# Mutating a minibinder against an Actinomycetes NUDIX protein

The target was a NUDIX domain-containing protein from Actinomycetes, possibly a single domain of it.

Target sequence: MAAEVWVVDPGFGHVVLVRHHTRGWVPPGGTVEAGEVPRVAAKRELAEEAGVVAELLPVPAAVSVRSFRADYAPTLSLSYGAIVPLDTPLGGETGQPARWHDLDEVWDSMFPQDRDRIRAYVRWLAEQAV

Starting binder: MSKLKKKIKKLLKKLEKAVKGESKAAQKAVKKASKAILKALKGKGKVKKINNPDAWVYIDDDGDIFVNILIR

Predicted starting complex, target first:
């Protein structure tokens, strides 16, 4: 089981992604460790991979299941949201930079559905803020 | 498909247990999403992308699976 964070700016135009060697640009996240609550794992991974310490929104953004074949082990992910200022400095792990990505641009990812999912969630968040 | 559905059901039960330390709103949202994922997996044959703002379902003939529930 994995946990990740869709970190967006208050203008709802950008998302924080990290450059994974094999997966391309993906949200900060990783495996939920034994005995770890998924929210704690998501916060830990966000700090480790993007250098961002932030409170996550109280209700998760999404639950997803991926498998590349029906006979492979499925992966389950819990995605949280967070809103932080666009001028927030990002830190990355060595060889895995963290960047703000424009939601109107396509990014290179192993998970092509992520852009549309994140954009749909962010649109919904923007409607709540009005 | 039947083996994969059983594995996914087990993972979703683990997720529901793992979020018991979160708010009741978060727990309710996860339980609702878990039920929706299992419902989406009950379909026979090919399941195309569903035009539903809360759900993204893609299952192809090669057995690649993506099921996502946006929580609202």
């Amino acid at each position: 089981m994995a946990a990740e964070v869709w970190v967006v700016d208050p203008g709802f135009g950008h998302v924080v992604l990290v450059r994974h060697h094999t997966r391309g640009w993906v949200p900060p996240g990783g495996t939920v460790e034994a005995g770890e609550v998924p929210r704690v794992a998501a916060k830990r991974e966000l700090a480790e991979e993007a250098g961002v310490v932030a409170e996550l929104l109280p209700v998760p953004a999404a639950v997803s299941v991926r498998s590349f074949r029906a006979d492979y082990a499925p992966t389950l992910s819990l995605s949280y949201g967070a809103i932080v200022p666009l001028d927030t400095p990002l830190g990355g792990e060595t060889g895995q930079p963290a960047r703000w990505h424009d939601l109107d641009e396509v990014w290179d990812s192993m998970f092509p559905q992520d852009r549309d999912r994140i954009r749909a969630y962010v649109r919904w968040l923007a409607e709540q803020a009005v | 498909m039947s083996k994969l559905k059983k594995k996914i059901k087990k993972l979703l039960k683990k997720l529901e247990k793992a979020v018991k330390g979160e708010s009741k709103a978060a727990q309710k949202a996860v339980k609702k999403a878990s039920k929706a994922i299992l419902k989406a997996l009950k379909g026979k044959g090919k399941v195309k992308k569903i035009n539903n703002p809360d759900a993204w379902v893609y299952i192809d003939d090669d057995g690649d699976i993506f099921v996502n529930i946006l929580i609202r």

All structures and effects on binding here were computed predictions, not measurements.

## Round 1: D64Q

With D64Q, predicted binding was essentially unaffected. Asp64, on the binder's third strand, had rested against target Phe68, whereas the longer, neutral glutamine reached Ser67 and Tyr72. The negative charge appeared dispensable, and the starting binder remained the working design.

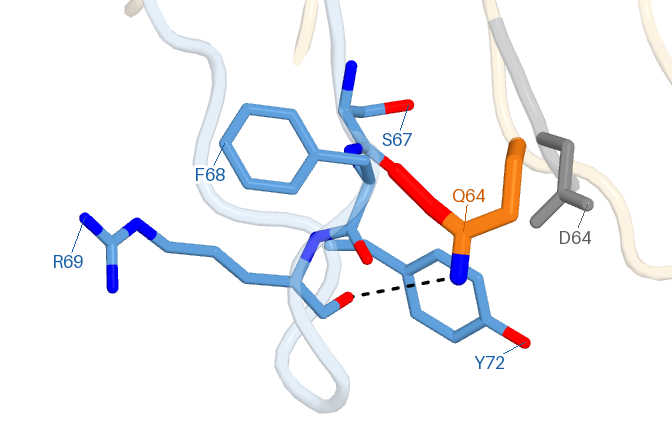
D64Q near target Ser67, Phe68, Arg69 and Tyr72, with the old side chain gray, the new one orange and target residues blue. Throughout, dashed lines are the polar contacts of just the one model drawn; some don't hold up in repeat predictions, and the text doesn't count them.

## Round 2: S23W/I65V/L70K

Introducing S23W/I65V/L70K gave looser predicted binding. The binder's loop tryptophan met target Pro58, but Val65 lacked the backbone hydrogen bond that Ile65 had made to target Ser67. Lys70 lay against target Trp124, where Leu70 had touched Trp6. Weaker strand pairing or a charge near a hydrophobic patch could have been responsible, and the set was dropped.

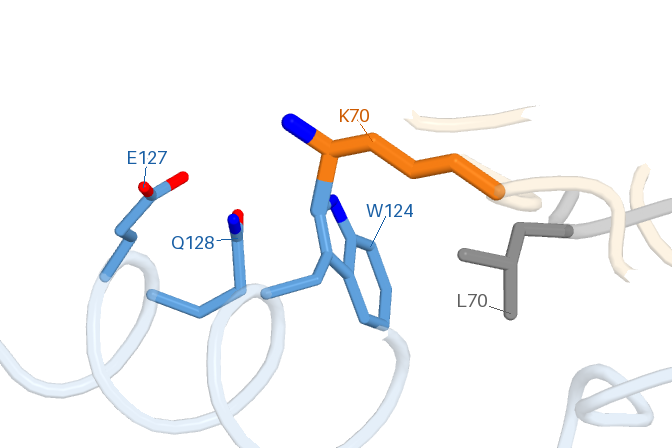
L70K near target Trp124, Glu127 and Gln128, with the old binder overlaid on the new pose.

## Round 3: A29S/N68D

When A29S/N68D was applied, predicted binding stayed about flat. Binder position 29, in the second helix, only grazed target Val59 in either form. On the third strand, Asn68 had hydrogen-bonded to target Arg117, while Asp68 formed salt bridges with Arg66 and Arg117. The cost of stripping water from these charges may have offset their attraction. Neither mutation was kept.

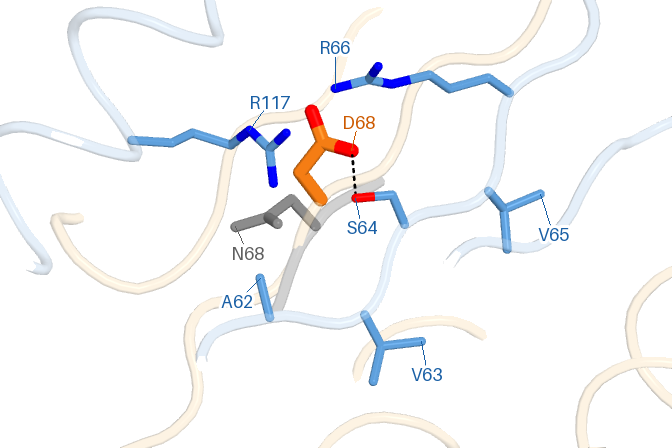
N68D among target Ala62, Val63, Ser64, Val65, Arg66 and Arg117.

## Round 4: V30P

V30P lowered predicted affinity sharply. Binder Val30 had only brushed target Pro60 and Leu78, and proline made no lasting contact. The first helix, however, lost its hold on target Val65, Pro74 and Leu76 through Ile8 and Leu12. Proline cannot donate a helical hydrogen bond, so it probably distorted the second helix and displaced its neighbour. It was discarded.

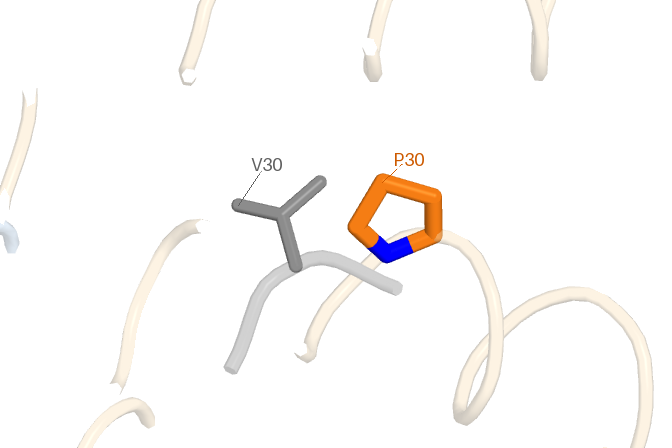
V30P with the old binder overlaid on the new pose and no target residue near enough to draw.

## Round 5: L15Q/L70I

Next to the working design, the L15Q/L70I variant was predicted to bind about equally well. In the binder's first helix, Gln15 kept leucine's contacts with target Met1, Leu76 and Leu78 but lost Val63. Ile70 exchanged target Trp6 for Arg117 and Tyr121. Either both mutations were tolerated or their effects cancelled, and neither was retained.

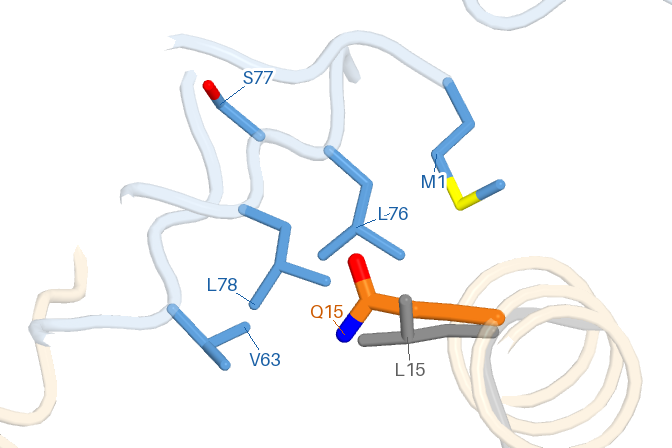
L15Q beside target Met1, Val63, Leu76, Ser77 and Leu78.

## Round 6: E22N/V30F/N68Y

With E22N/V30F/N68Y, predicted binding suffered badly. The binder could not be placed reliably, so its new contacts were unknown. The set removed the loop residue Glu22, which had bonded to target Arg39 and Tyr80, and Asn68, which had bonded to Arg117. It also put a bulky ring into the second helix. Any of these could have mattered, and all were dropped.

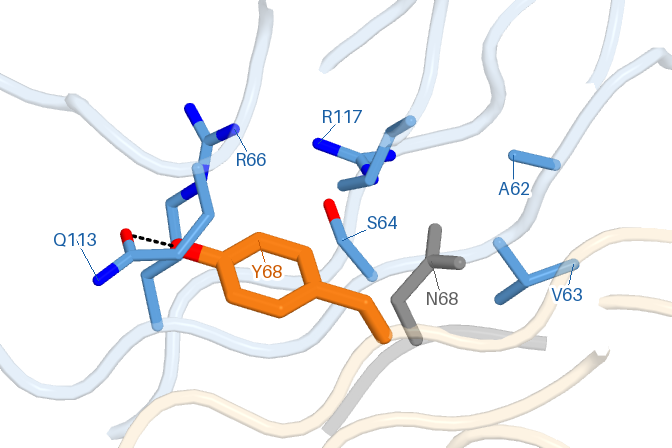
N68Y with target Ala62, Val63, Ser64, Arg66, Gln113 and Arg117.

## Round 7: G63M/D64Y/N68W

Introducing G63M/D64Y/N68W left predicted binding roughly steady. On the binder's third strand, Met63 reached target Ser67 and Phe68, which glycine had not engaged firmly. Tyr64 gave up Phe68, and Trp68 lost the hydrogen bond to target Arg117, each making only glancing contacts. That bond therefore did not seem essential. The working design was unchanged.

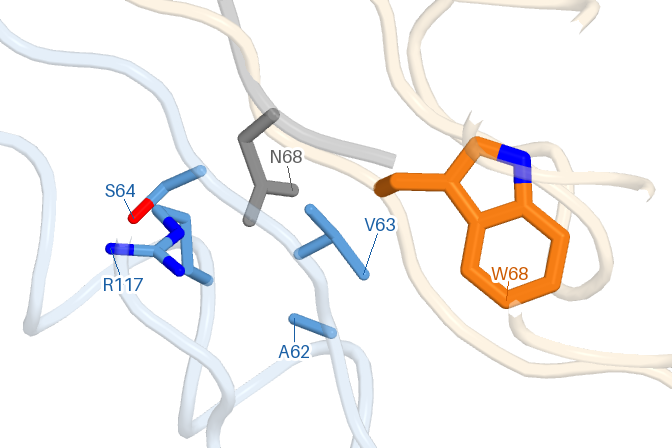
N68W near target Ala62, Val63, Ser64 and Arg117.

## Round 8: Y58D/V67I/L70F

When Y58D/V67I/L70F was applied, predicted binding went up. Binder Leu70 had touched target Trp6, and Phe70 extended that contact to Ala62, Arg117 and Ala120. Ile67 preserved the backbone bond to target Val65, while Asp58, on the second strand, lost tyrosine's faint contact with target Gln113. The ring's broader coverage of a largely nonpolar patch was a plausible cause, though it was not tested alone. This variant became the working design.

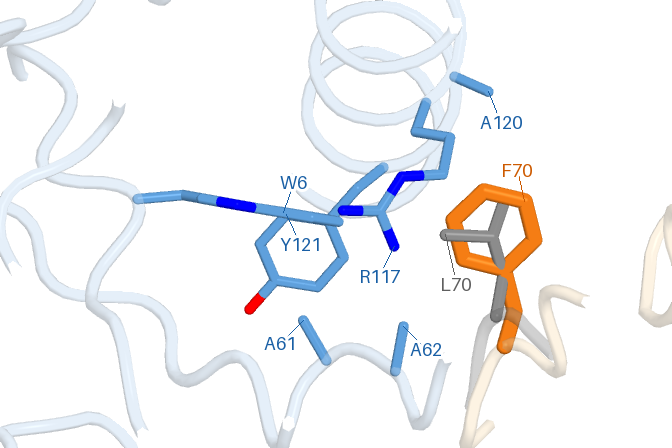
L70F among target Trp6, Ala61, Ala62, Arg117, Ala120 and Tyr121.

## Round 9: L4N/N68D

L4N/N68D lowered predicted affinity. Leu4, early in the binder's first helix, had lain against target Ser67 and Pro74, whereas asparagine hydrogen-bonded to the backbone of Tyr72. Binder Asp68 again formed a salt bridge with target Arg117. Since N68D had been tolerated in round 3, the lost hydrophobic contact was the likelier cause, although the background differed. The pair was dropped.

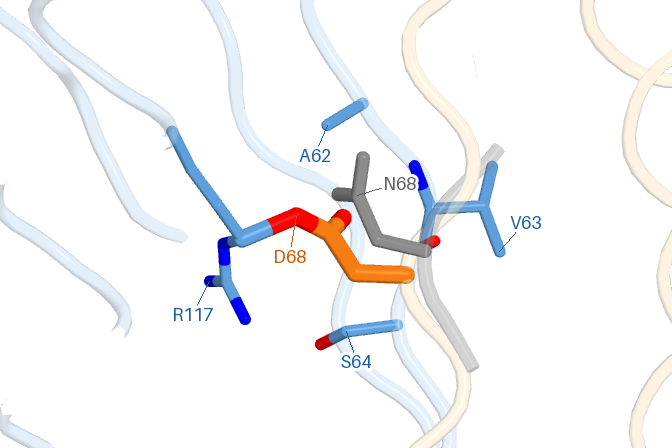
N68D beside target Ala62, Val63, Ser64 and Arg117.

## Round 10: L4S/S23W/I69Y

Next to the working design, the L4S/S23W/I69Y variant was predicted to bind far worse. Binder Ser4 only skimmed target Ser67 and Pro74, Trp23 again met target Pro58, and Tyr69 kept the backbone bond to target Val63. Removing Leu4 and adding Trp23 had each accompanied an earlier decline, but neither was isolated, and the larger Tyr69 might also have caused crowding. None was kept.

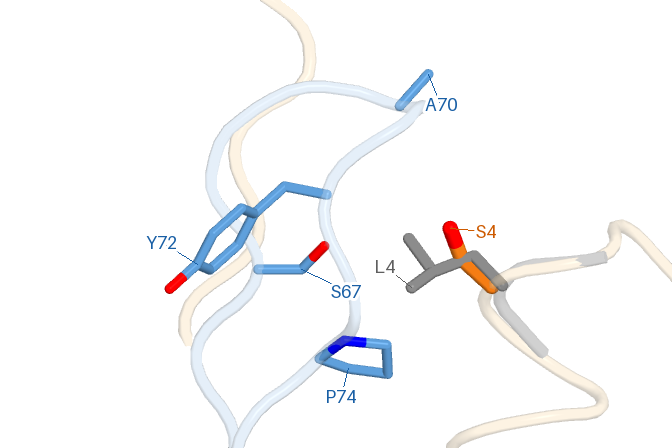
L4S near target Ser67, Ala70, Tyr72 and Pro74.

## Round 11: A40H/I65V

With A40H/I65V, predicted binding improved. Binder position 40, in the second helix, had no stable target contact before or after, and Val65 retained the backbone bond to target Ser67. The binder shifted, however: Leu4 and Lys7 left target Pro74, Lys7 hydrogen-bonded to Ser67, and Leu11 gained target Val65 and Ser67. This reseating of the first helix may have accounted for the gain. Both mutations joined the working design.

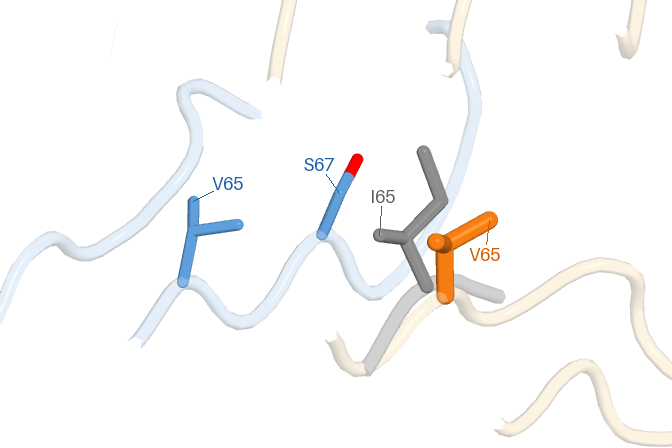
I65V beside target Val65 and Ser67.

## Round 12: N51R

Introducing N51R gave tighter predicted binding. Neither side chain, on the binder's first strand, made sustained contact with the target. Binder Phe66 even lost target Ser64, and Phe70 lost Trp6 and Ala62. The contacts did not explain the improvement, but the mutation was carried forward.

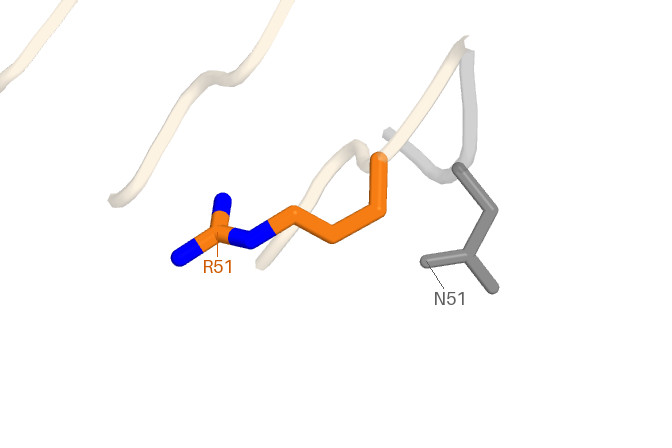
N51R, with no target residue near enough to draw.

## Round 13: L11I/D62R/I67Y

When L11I/D62R/I67Y was applied, predicted binding fell steeply. Binder Ile11 kept target Pro74 and gained Leu76, but lost leucine's contacts with Val65 and Ser67. The loop residue Arg62 only grazed target Phe68 and Arg69. Tyr67 bonded to the backbone of target Val63 instead of Val65, and the binder moved, suggesting that the strand pairing had slipped, perhaps to accommodate the ring. The set was discarded.

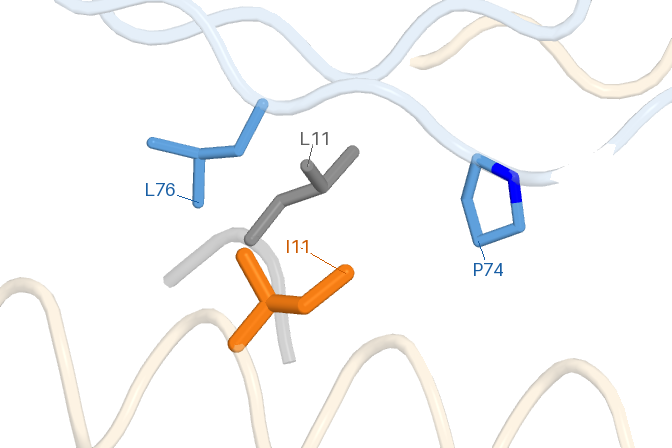
L11I near target Pro74 and Leu76, with the old binder overlaid on the new pose.

## Round 14: L38K

L38K left predicted affinity about unchanged. This position in the binder's second helix stayed clear of the target with either residue, which probably explained why a charge was tolerated. Leu38 was retained.

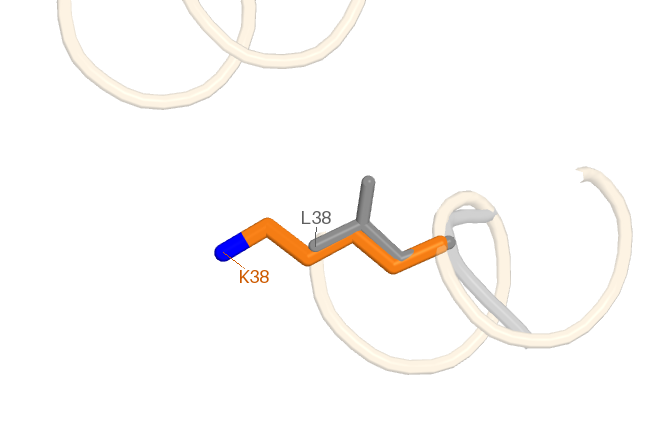
L38K, with no target residue within drawing range.

## Round 15: K14V/E22Y/I67W

Next to the working design, the K14V/E22Y/I67W variant was predicted to bind much worse. Binder Lys14 had lain along target Pro74 and Leu76, while the shorter valine hardly reached Pro74. Tyr22 forfeited the salt bridge to target Arg39 and the hydrogen bond to Tyr80. Trp67 kept both kinds of contact with target Val65, backbone and nonpolar. As in round 6, a large decline accompanied the removal of Glu22, without proving it responsible. All were dropped.

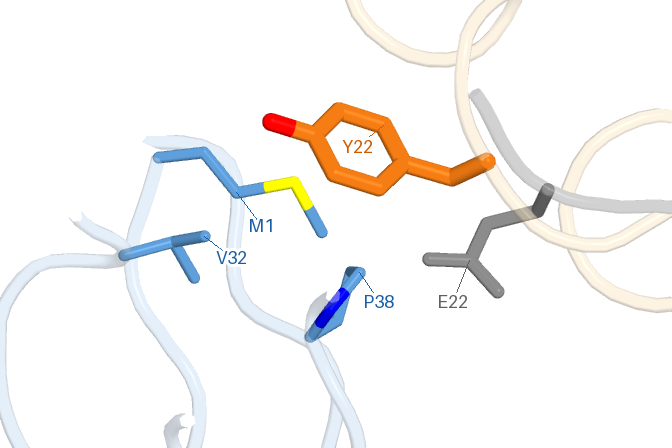
E22Y near target Met1, Val32 and Pro38, with the old binder overlaid on the new pose.

## Round 16: V65I

With V65I, predicted binding was largely unaffected. Both binder residues made the same backbone bond to target Ser67, and both are β-branched side chains suited to a strand. This reversal hinted that His40 had mattered more in round 11, although Arg51 had since been added. Val65 stayed.

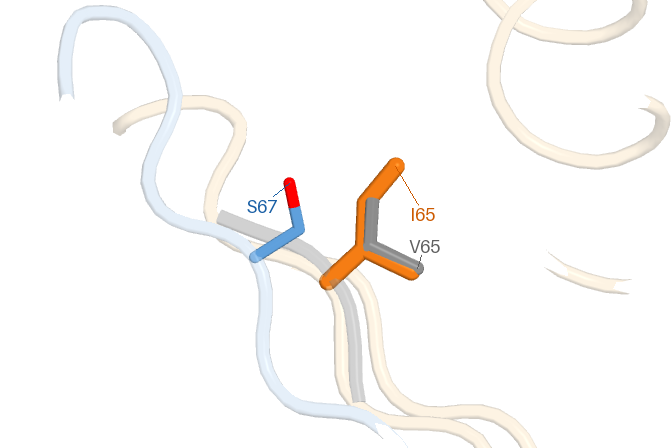
V65I beside target Ser67.

## Round 17: G63K

Introducing G63K kept predicted binding about steady. Binder Gly63 had only brushed target Ser67 and Arg69, whereas lysine lay against Arg69. Repulsion between the positive charges may have cancelled the added contact, and the mutation was not adopted.

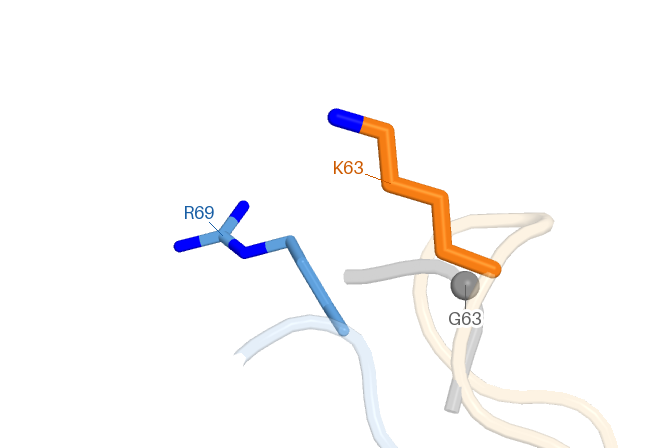
G63K beside target Arg69.

## Round 18: G21P/D60T

When G21P/D60T was applied, predicted binding remained about flat. Binder Pro21 added a contact with target Pro38, while position 60, on the second strand, stayed off the target. Unlike the helix in round 4, this loop appeared to accommodate proline. The working design stood.

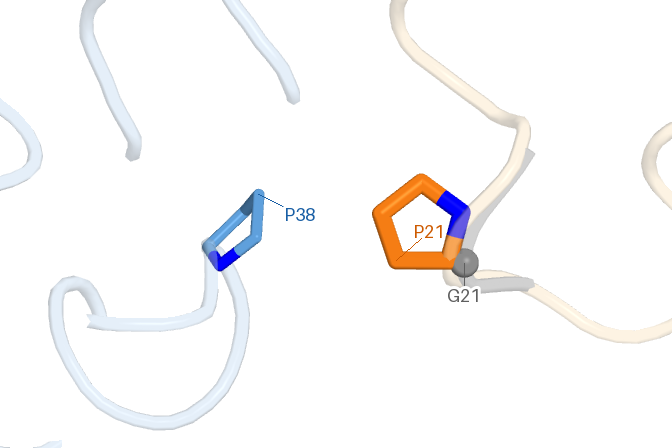
G21P beside target Pro38.

## Round 19: D61W/F66E/R72F

D61W/F66E/R72F greatly lowered predicted affinity. Binder position 61, in a loop, remained off the target. Phe66 had lain against target Arg66, Gln113 and Arg117, whereas Glu66 lost Arg117 and formed a salt bridge with Arg66. The terminal Phe72 added target Ala61, Ala120 and Tyr121 to arginine's contact with Trp124. The binder shifted, and Lys7 and Leu11 lost target Ser67. The new contacts apparently could not offset the displacement or the missing ring at position 66, and the set was dropped.

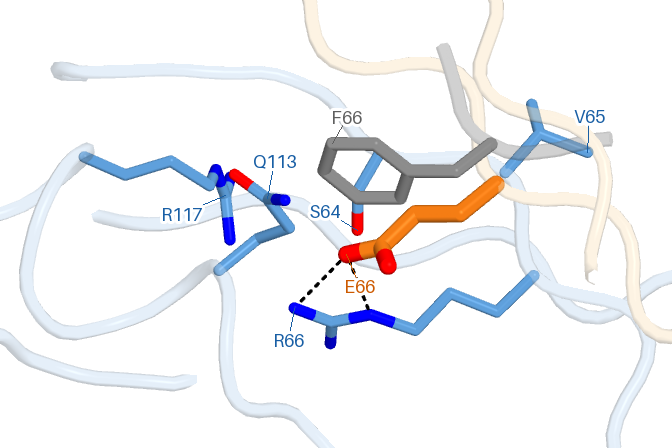
F66E among target Ser64, Val65, Arg66, Gln113 and Arg117.

## The final design

The best design was the one from round 12, carrying A40H/N51R/Y58D/I65V/V67I/L70F. It was predicted to bind far better than the starting binder, with a confidently modelled interface.

Final binder: MSKLKKKIKKLLKKLEKAVKGESKAAQKAVKKASKAILKHLKGKGKVKKIRNPDAWVDIDDDGDVFINIFIR

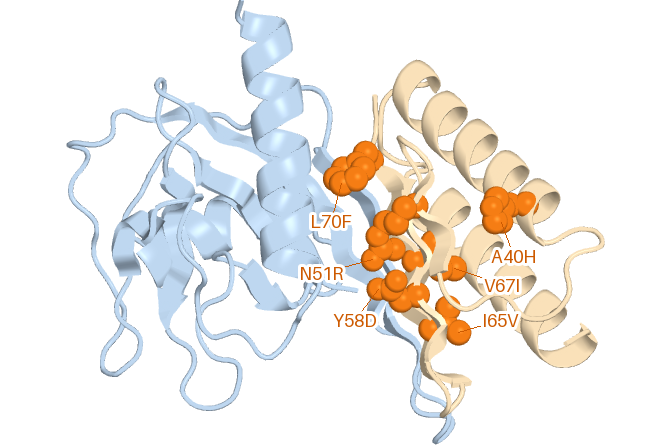
The final complex, with the target pale blue, the binder pale orange and side chains that differ from the start as orange spheres.

## What this target wants

The predictions favored a binder strand paired with the target's own, with binder Val65, Ile67, Ile69 and Ile71 bonding to the backbones of target Ser67, Val65, Val63 and Ala61. Branched aliphatic side chains suited these positions. Every variant with an aromatic at 67 or 69 fared far worse, though always alongside other mutations.

Beside that strand, the predictions favored flat hydrophobic groups, with binder Trp56, Phe66 and Phe70 covering the area around target Arg117 and Ala120. Acids that formed salt bridges with the nearby arginines brought no evident gain, and binder positions 63, 64 and 68 appeared permissive.

On the first helix, the favored design used Leu11, Leu15 and the long chain of Lys14 against target Val63, Val65, Pro74 and Leu76, with Lys7 bonding to Ser67. Binder Glu22 looked worth preserving for its bonds to target Arg39 and Tyr80.

The clearest thing to avoid was proline at binder position 30. Polar replacements for Leu4 in the earlier pose, and tryptophan at 23, were suspect on weaker evidence. The predictions also favored Arg51, and possibly His40, although neither made a steady contact with the target.